# Mutations in an antibody Fv directed at a Brassicaceae pectinesterase inhibitor domain

The target was a pectinesterase inhibitor domain-containing protein from Brassicaceae. Its site was a helical surface on which exposed hydrophobic side chains lay among acidic, basic and neutral polar ones.

Target sequence: MEFFVSVVILSGLVLAPTNNAASKTINVKGIVETILKSKKYASSTEPALRTCVKLYDNAYGSLKEALMNVKSSNYKSANMHLSAALDEPGICQNGFKEKHAKSPVTNENNVSFQKILIPLAFTNML

Starting antibody Fv: VH: DVQLQESGPSLVKPSQTLSLTCSVTGDSFGNNLWSWIRKFPGNRLEYMGYVILGDITNYNPSLKSRISITRDTSKNQYYLDLNSVTTEDTATYYCANYQTFYWGQGTLVTVSA VL: DIVLTQSPATLSVTPGNSVSLSCRASQSVRSSLHWYQQKSHESPRLLIKYSDTRSSGIPSRFSGSGSGTDFTLSINSVETEDFGMYFCQQSAVSPATFGGGTKLEIK

Backbone model:
């Protein structure tokens, strides 16, 4: 009885944070796309910027899969998709380091990581 | 530049715990996913899991409750403990930063009587 | 777990010729497919991330393509330093999984 009640409470705590993380990843993708359109960046960093667009698109896809699984109470599968999404902000950030350049989206990457981490932590408890 | 170096015993007896250390140099231990990967004889690679800030972990289900990955930020180290090993756990063990795709040098651990 | 099938298992080539290595996923990994090279007694080295993006320091003779389930690593004008093992890896669904590898060897 307590196990089922605890699972219901925790599942309600996963849905909104998962959706919030998905919204953030689309927002950051848009920011990177705007930087690319502005052409106000060192040409050596263009591959890193384009990779970040892919990374955030992939993260959004993973978060949508996680959201579907949360809605279906499939928390093990949701956890697997959340874990995959968690990788992406850091990979975006480190791509600029490879080019010996400062990332124009350091804060956005950090916030995205933290927003994905929240629902991941809850699915570990389920 | 991040550098990863595995250390620990090269020989472990069956039923014991395999314990390895990864020493991280050249960068802070912030929001990174610090991973363990192993390569079996015959070139099969297996992702084992990671640890991050707040001791949050994610493990390959194939390792179930045998695996524990922990960290010590004051030493810039993270650790692998694999319980109840068998000869099938003989492999080269790598620590890796999943977000930079960088791997340590690897250390061969043999499990035998 | 997502299964990655690499083919061929072994590829013999004369330096100067071009080759293509295949990686097929059991379900869509979108673009989250990465390629590594591993030479004897070395750790894996990232060549291509996210299907088609060369890692820093990787020669332009390496290129990647594909999305979904079918991926290709191409090496134009193979050099003697390119011989070794090549692995694909997916990061679309945890746990990450690796292909069985393709050995590139001198003909």
């Amino acid at each position: 009885m307590e196990f089922f009640v605890s699972v219901v409470i925790l599942s309600g705590l996963v849905l909104a944070p998962t959706n919030n993380a998905a919204s953030k990843t689309i927002n950051v993708k848009g920011i990177v796309e705007t930087i690319l359109k502005s052409k106000k960046y060192a040409s050596s960093t263009e591959p890193a910027l384009r990779t970040c667009v892919k990374l955030y698109d992939n993260a959004y896809g993973s978060l949508k899969e996680a959201l579907m699984n949360v809605k279906s109470s499939n928390y093990k599968s949701a956890n697997m998709h959340l874990s995959a999404a968690l990788d992406e902000p850091g990979i975006c950030q480190n791509g600029f380091k490879e080019k010996h350049a400062k990332s124009p989206v350091t804060n956005e990457n950090n916030v995205s990581f933290q927003k994905i981490l929240i629902p991941l932590a809850f699915t570990n408890m389920l | 530049d991040v550098q990863l170096q595995e250390s620990g015993p090269s020989l472990v007896k069956p039923s014991q715990t395999l314990s390895l250390t990864c020493s991280v140099t050249g960068d802070s231990f912030g929001n990174n996913l610090w991973s363990w990967i192993r390569k079996f004889p015959g070139n099969r690679l297996e992702y084992m899991g990671y640890v991050i800030l707040g001791d949050i972990t994610n493990y390959n289900p194939s390792l179930k409750s045998r695996i524990s990955i922990t960290r010590d930020t004051s030493k810039n180290q993270y650790y692998l403990d694999l319980n109840s090993v068998t000869t099938e756990d003989t492999a080269t063990y790598y620590c890796a930063n999943y977000q930079t795709f960088y791997w340590g040098q690897g250390t061969l651990v043999t499990v035998s009587a | 777990d997502i299964v990655l099938t690499q083919s061929p298992a072994t590829l013999s080539v004369t330096p100067g010729n071009s080759v293509s290595l295949s990686c097929r996923a059991s379900q869509s990994v979108r673009s989250s497919l990465h390629w590594y090279q591993q030479k004897s007694h070395e750790s894996p080295r990232l060549l291509i991330k996210y299907s088609d993006t060369r890692s820093s320091g990787i020669p332009s003779r390496f290129s990647g393509s594909g999305s979904g389930t079918d991926f290709t690593l191409s090496i134009n004008s193979v050099e003697t330093e390119d011989f070794g093992m090549y692995f694909c890896q997916q990061s679309a669904v945890s746990p990450a999984t690796f292909g069985g590898g393709t050995k590139l060897e001198i003909k």

HC and LC denote the binder's heavy and light chains, and numbering runs sequentially along each chain shown rather than by an antibody convention. All structures and binding effects were computed, so experiments might show something different.

In the starting model, the LC loops lay against target residues including Lys54, Asn58, Met80 and Glu88. The HC loops reached target Leu86, Gly90, Phe113 and their neighbours, and both chains touched target Ile91. Each candidate was made from the running best, initially the starting design, and compared with it.

## LC Ala96Tyr

LC Ala96Tyr, in CDR-L3, came out ahead in the prediction and became the running best. The alanine had made no consistent contact with the target. The much longer tyrosine rested against target Ala84 and formed a hydrogen bond with target Asp87. Tyrosine plausibly suited this spot because its ring could cover a small nonpolar residue while its hydroxyl met a carboxylate. The gain came despite the loss of packing between HC Tyr50 and target Leu86, and between HC Ile52 and target Leu117.

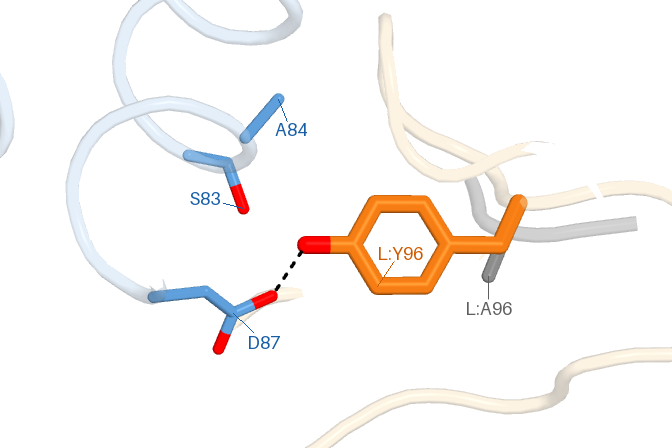
LC Ala96Tyr beside target Ser83, Ala84 and Asp87, with the old side chain in gray, the new one in orange and target residues in blue. Here and below, any dashes link polar atoms that lie close in one sampled model; some don't hold up in repeat predictions, and the text doesn't count them.

## LC Ser94Pro + LC Tyr96Arg

With LC Ser94Pro + LC Tyr96Arg, both in CDR-L3, predicted binding was reduced, and the pair was dropped. The serine had touched target Met80 and shared a backbone-to-backbone hydrogen bond with it. Proline, which has no amide hydrogen and restricts loop geometry, kept the packing but lost the bond. Arginine formed a salt bridge with target Asp87 but gave up the tyrosine's contact with target Ala84.

Elsewhere, LC Arg30, Ala92 and Val93 lost contacts with target Gly61, Ser62 and Met80, respectively. The salt bridge apparently did not offset these losses, although the effects of the two mutations could not be separated.

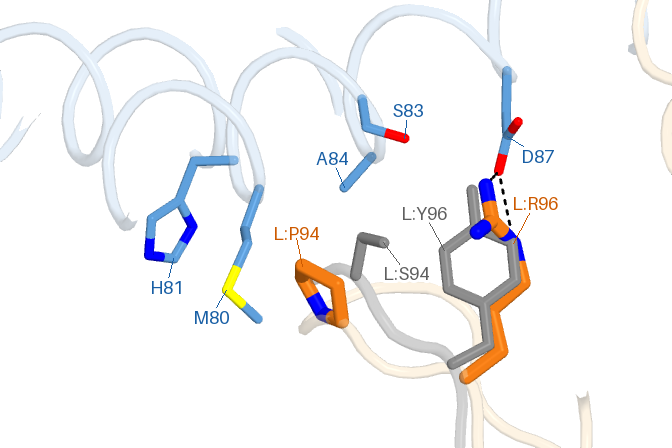
LC Ser94Pro + LC Tyr96Arg with target Met80, His81, Ser83, Ala84 and Asp87.

## HC Thr57Asp + LC Thr53His

HC Thr57Asp + LC Thr53His produced a large predicted loss and was not carried forward. In the running best, HC Thr57 in CDR-H2 had only grazed target Asn124, while LC Thr53 in CDR-L2 had been hydrogen-bonded to target Lys54. The mutant could not be placed on the target with confidence, so there were no reliable contacts to show whether the added negative charge, the bulkier histidine or both were responsible.

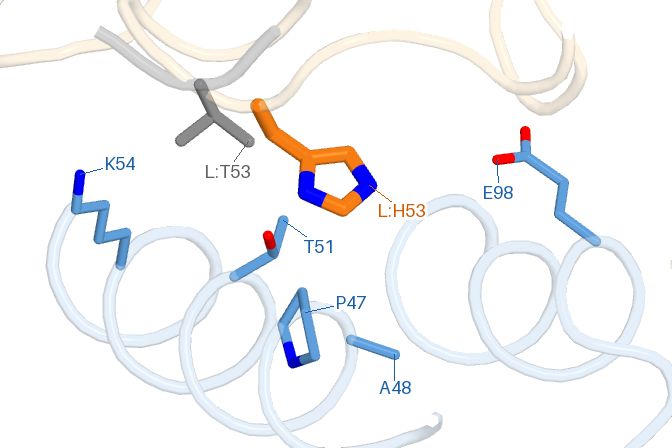
LC Thr53His with target Pro47, Ala48, Thr51, Lys54 and Glu98.

## LC Thr53Ile

With LC Thr53Ile, the modelled interface improved, and this mutation joined LC Ala96Tyr in the running best. The threonine's hydrogen bond to target Lys54 gave way to packing between the isoleucine and target Thr51. Isoleucine retains the branched shape of threonine but is larger and nonpolar. A hydrogen bond to a flexible lysine often contributes little in competition with water, so covering the target threonine may have been the better use of this position.

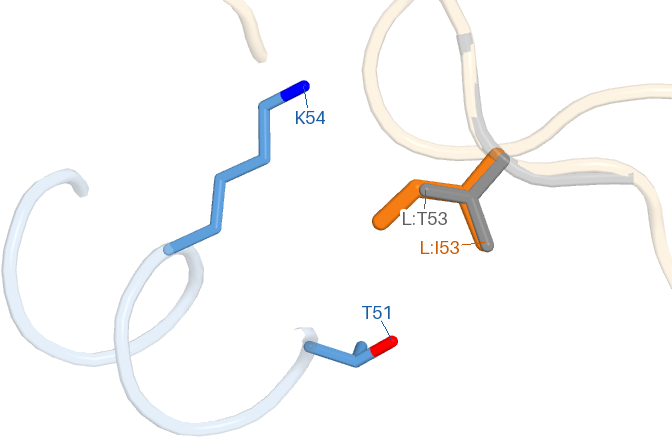
LC Thr53Ile next to target Thr51 and Lys54.

## LC Tyr50Trp

The CDR-L2 candidate LC Tyr50Trp was a far poorer predicted binder and was discarded. The tyrosine had nestled among target Lys54, Leu55, Glu88 and Ile91, with a hydrogen bond to Glu88 and a backbone hydrogen bond involving Lys54. No dependable arrangement of the complex emerged with tryptophan. Its larger ring may not have fitted this space, and it lacked the tyrosine hydroxyl, but this explanation rested on the old contacts alone.

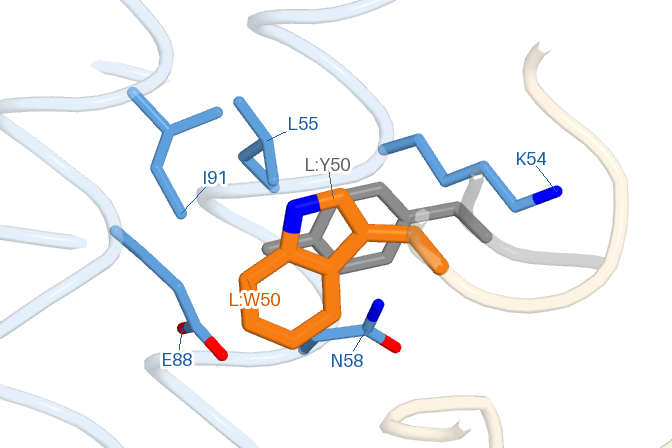
LC Tyr50Trp among target Lys54, Leu55, Asn58, Glu88 and Ile91.

## HC Thr57Asn + LC Arg30Leu

HC Thr57Asn + LC Arg30Leu came out far behind in the prediction, leaving the running best as it was. LC Arg30 in CDR-L1 had lain across target Gly61 and formed a hydrogen bond with target Ser62, whereas HC Thr57 had made only marginal contact with target Asn124. A leucine side chain could not supply the arginine's hydrogen bond, but the mutant's placement was too uncertain to establish a cause. Both candidates that altered HC Thr57 fared badly, yet each also carried an LC mutation.

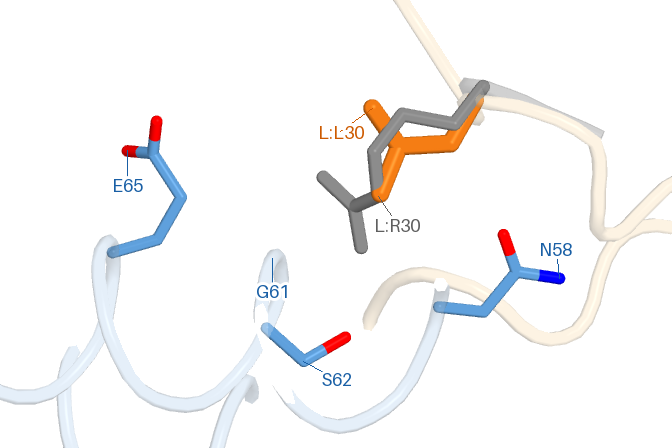
LC Arg30Leu with target Asn58, Gly61, Ser62 and Glu65.

## HC Gln99Tyr

HC Gln99Tyr, in CDR-H3, reduced predicted binding and was not kept. The glutamine had rested against target Gly90 and Ile91. The tyrosine still touched Gly90 but exchanged Ile91 for target Asp87. HC Asn58 gained a hydrogen bond to target Ser83, while HC Leu33 came away from target Leu86 and Phe113, and HC Thr100 from target Asn94. The rigid ring therefore seemed to have been accommodated at the expense of neighbouring packing.

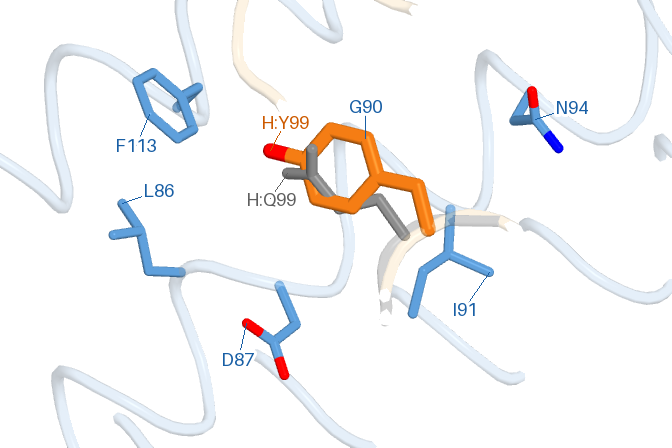
HC Gln99Tyr with target Leu86, Asp87, Gly90, Ile91, Asn94 and Phe113.

## LC Tyr96Phe

The modelled interface deteriorated sharply with LC Tyr96Phe, and the tyrosine was retained. Phenylalanine preserved the contact with target Ala84 but, lacking a hydroxyl, lost the hydrogen bond to target Asp87. The salt bridge from HC Asp27 to target Lys97 also disappeared, as did the contact of HC Leu33 with target Phe113. Since the two side chains differ only in the hydroxyl, the result suggested that a ring here needed a polar tip to satisfy the nearby carboxylate.

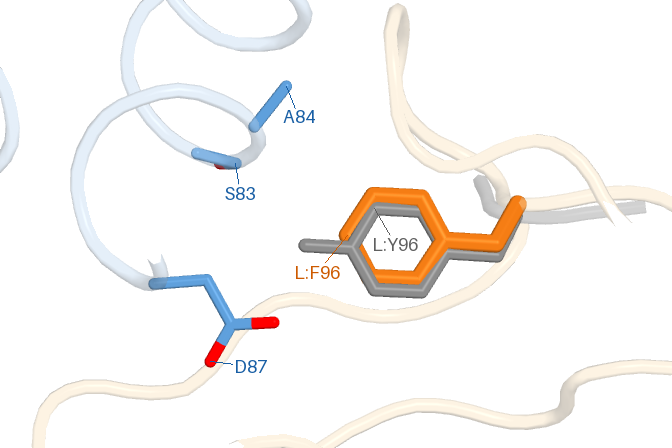
LC Tyr96Phe beside target Ser83, Ala84 and Asp87.

## LC Tyr50Phe

LC Tyr50Phe gave a predicted loss and was set aside. Phenylalanine kept the backbone hydrogen bond with target Lys54 and stayed against target Leu55 and Ile91. It lost the hydrogen bond to target Glu88, along with the packing against that residue and Lys54. A new contact between LC Tyr96 and target Asp87 did not compensate. The loss was milder than with tryptophan, consistent with a site that accepted a ring of this size but also favored the hydroxyl.

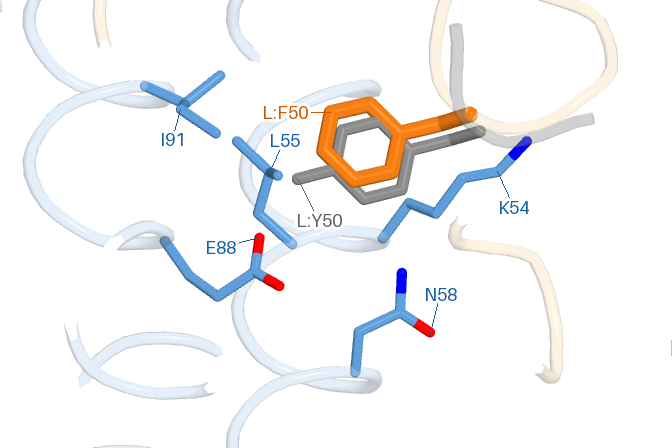
LC Tyr50Phe among target Lys54, Leu55, Asn58, Glu88 and Ile91.

## HC Phe29Leu

HC Phe29Leu, in CDR-H1, came out behind in the prediction and was not adopted. In this comparison the phenylalanine had contacted target Gly90, Gln93, Asn109 and Asn110, whereas leucine made no lasting contact. New packing appeared between LC Ser31 and target Lys54, and between LC Tyr96 and target Asp87. Loss of the large ring could explain the result, but only tentatively, because HC Phe29 was not consistently part of the modelled interface in other designs.

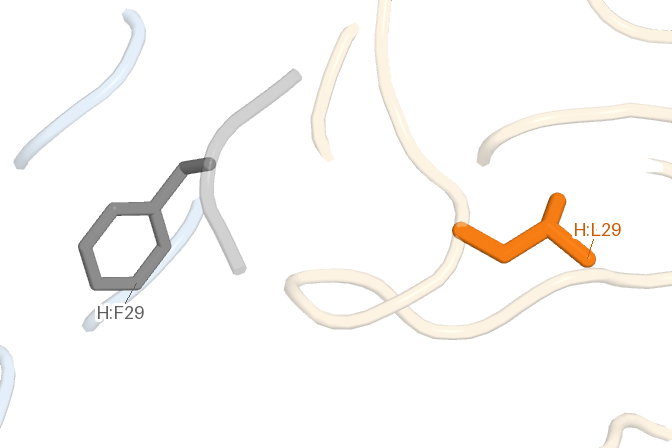
HC Phe29Leu, with the previous binder superimposed on the new pose and no target residue near enough to be drawn.

## LC Ser31Ala

LC Ser31Ala, in CDR-L1, made a poorer predicted binder, so the running best stood. The serine had formed a hydrogen bond with target Asn58, while alanine merely brushed target Lys54 and Asn58. HC Gln99 also lost contact with target Ile91, and LC Ala92 lost its backbone hydrogen bond with target Ser62. The small hydroxyl probably helped to seat this loop against the target asparagine.

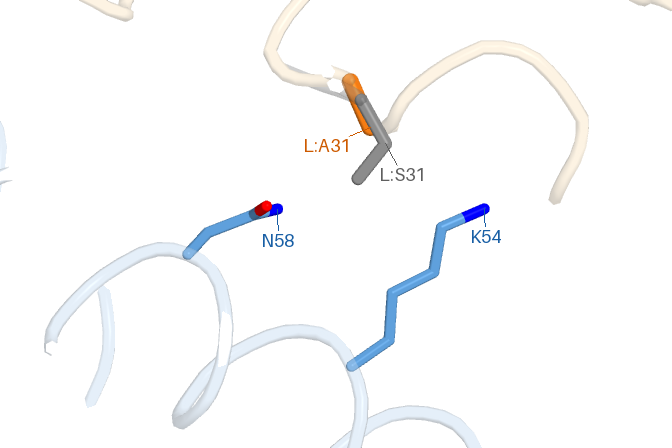
LC Ser31Ala next to target Lys54 and Asn58.

## LC Tyr96Ser

Predicted binding was reduced by LC Tyr96Ser, which was not carried forward. Serine held neither of the tyrosine's contacts with target Ala84 and Asp87, presumably because it was too short. HC Tyr50 regained its contact with target Leu86, while LC Val93 parted from target Met80. The loss was smaller than with phenylalanine against the same running best. One interpretation was that serine left room for water around the target carboxylate, whereas phenylalanine shielded it without offering a hydrogen bond.

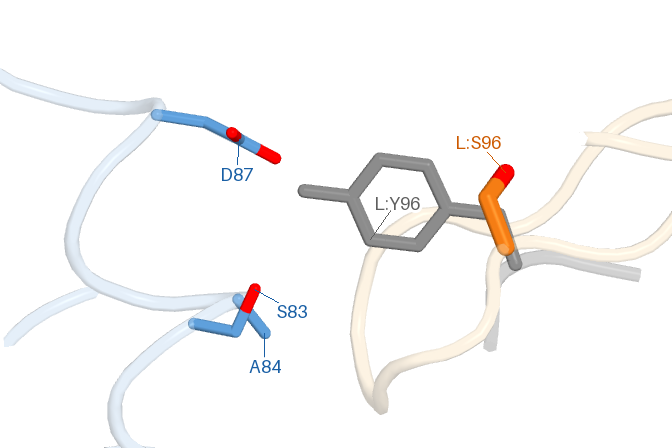
LC Tyr96Ser with target Ser83, Ala84 and Asp87.

## HC Tyr98Lys + LC Ser31Thr

HC Tyr98Lys + LC Ser31Thr gave a predicted gain, and both mutations entered the running best. HC Tyr98 in CDR-H3 had only skimmed target Asp87 and Ile91, whereas lysine formed a salt bridge with Asp87. LC Thr31 preserved the serine's hydrogen bond to target Asn58, and LC Tyr96 gained packing against target Asp87. The new charge pair offered a plausible explanation, but neither mutation was tested alone, so the gain could be assigned only to the combination.

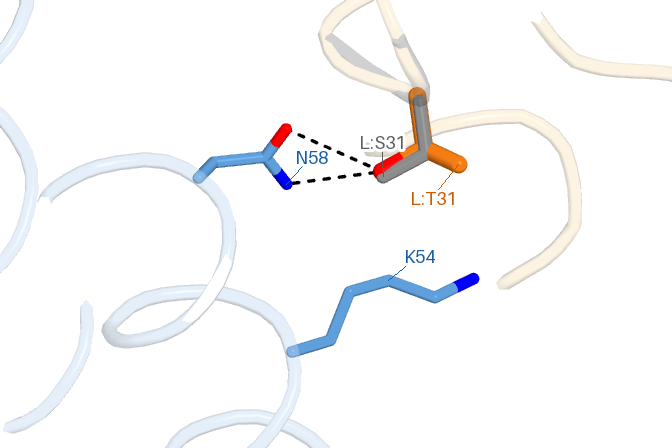
LC Ser31Thr next to target Lys54 and Asn58.

## HC Lys98Arg

HC Lys98Arg left predicted binding essentially unchanged, and lysine stayed in the running best. Arginine maintained the salt bridge with target Asp87, added packing against it and formed a hydrogen bond to the backbone of target Ser83. A close approach between the like charges of HC Lys64 and target Lys76 also disappeared. These changes brought no clear advantage, suggesting that the positive charge common to both side chains mattered more than the extra contacts.

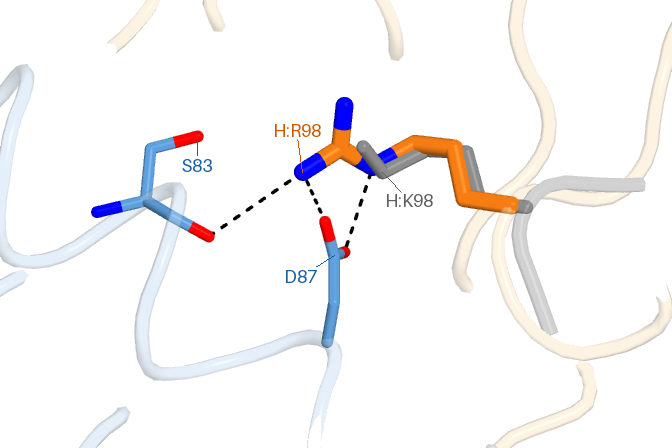
HC Lys98Arg beside target Ser83 and Asp87.

## LC Thr31Asp + LC Tyr50Phe

With LC Thr31Asp + LC Tyr50Phe, the modelled interface deteriorated, and neither mutation was kept. Aspartate retained the hydrogen bond to target Asn58 and added packing and a salt bridge with target Lys54. Phenylalanine again lost the hydrogen bond to target Glu88, as well as packing against target Lys54 and Asn58. Contacts from HC Asp27 to target Lys97, LC Arg30 to target Gly61 and LC Ser32 to target Asn58 were also lost. LC Tyr50Phe had already been unfavorable alone and may have accounted for the result, leaving the aspartate's own effect unresolved.

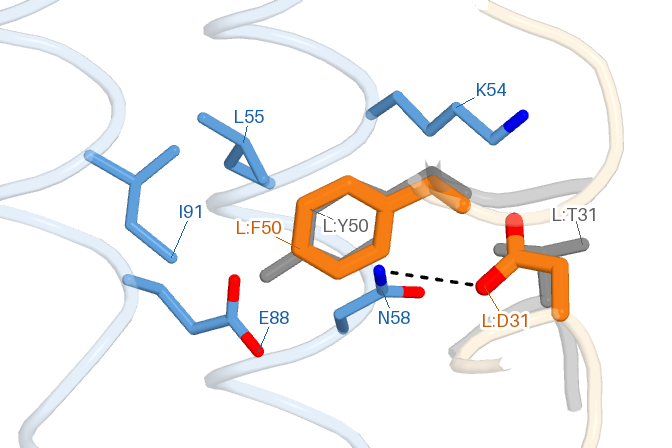
LC Thr31Asp + LC Tyr50Phe with target Lys54, Leu55, Asn58, Glu88 and Ile91.

## HC Tyr98Lys + LC Ser31Thr + LC Thr53Ile + LC Ala96Tyr

The best design overall carried these four mutations. It was a far better predicted binder than the starting Fv, and its interface was modelled with confidence.

Final sequence: VH: DVQLQESGPSLVKPSQTLSLTCSVTGDSFGNNLWSWIRKFPGNRLEYMGYVILGDITNYNPSLKSRISITRDTSKNQYYLDLNSVTTEDTATYYCANKQTFYWGQGTLVTVSA VL: DIVLTQSPATLSVTPGNSVSLSCRASQSVRTSLHWYQQKSHESPRLLIKYSDIRSSGIPSRFSGSGSGTDFTLSINSVETEDFGMYFCQQSAVSPYTFGGGTKLEIK

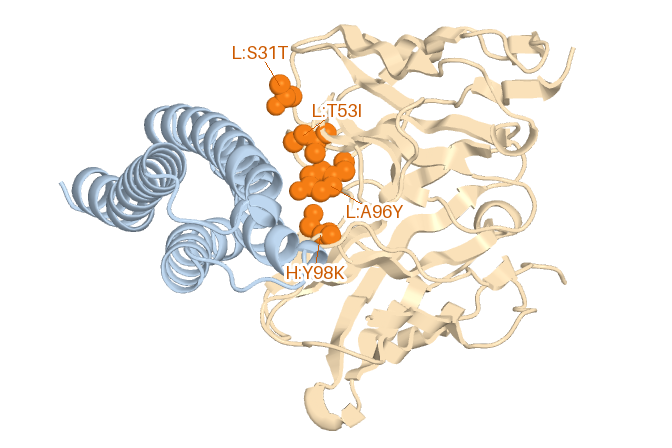
The whole final complex, with the target in pale blue, the binder in pale orange and the side chains that differ from the start as orange spheres.

## What the predictions favored against this target

The clearest preference was for tyrosines that combined ring packing with a hydrogen bond to a target carboxylate. LC Tyr96 served target Ala84 and Asp87 in this way, and LC Tyr50 served target Leu55, Ile91 and Glu88. The predictions also favored a branched nonpolar isoleucine at LC position 53, against target Thr51. A positive charge at HC position 98, facing target Asp87, was favored in combination with LC Thr31, a small hydrogen-bonding partner for target Asn58. Lysine and arginine supplied that charge about equally well.

Around these positions, the best model retained HC Leu33 against target Leu86 and Phe113, LC Arg30 against target Gly61 and Ser62, and the backbone bond between LC Ser94 and target Met80. Salt bridges joined HC Asp27, LC Lys49 and LC Asp52 to target Lys97, Glu98 and Lys54, respectively.

The predictions argued against removing the hydroxyl from either key tyrosine, enlarging LC Tyr50 or shortening LC Tyr96. They also disfavored alanine at LC position 31, tyrosine at HC position 99 and leucine at HC position 29. LC Ser94Pro, LC Tyr96Arg, LC Thr53His, LC Arg30Leu, LC Thr31Asp and the HC Thr57 mutations were tested only in losing pairs, so the case against each was weaker. Overall, the predictions favored adding contacts at underused positions while leaving the key tyrosines and their hydrogen bonds intact.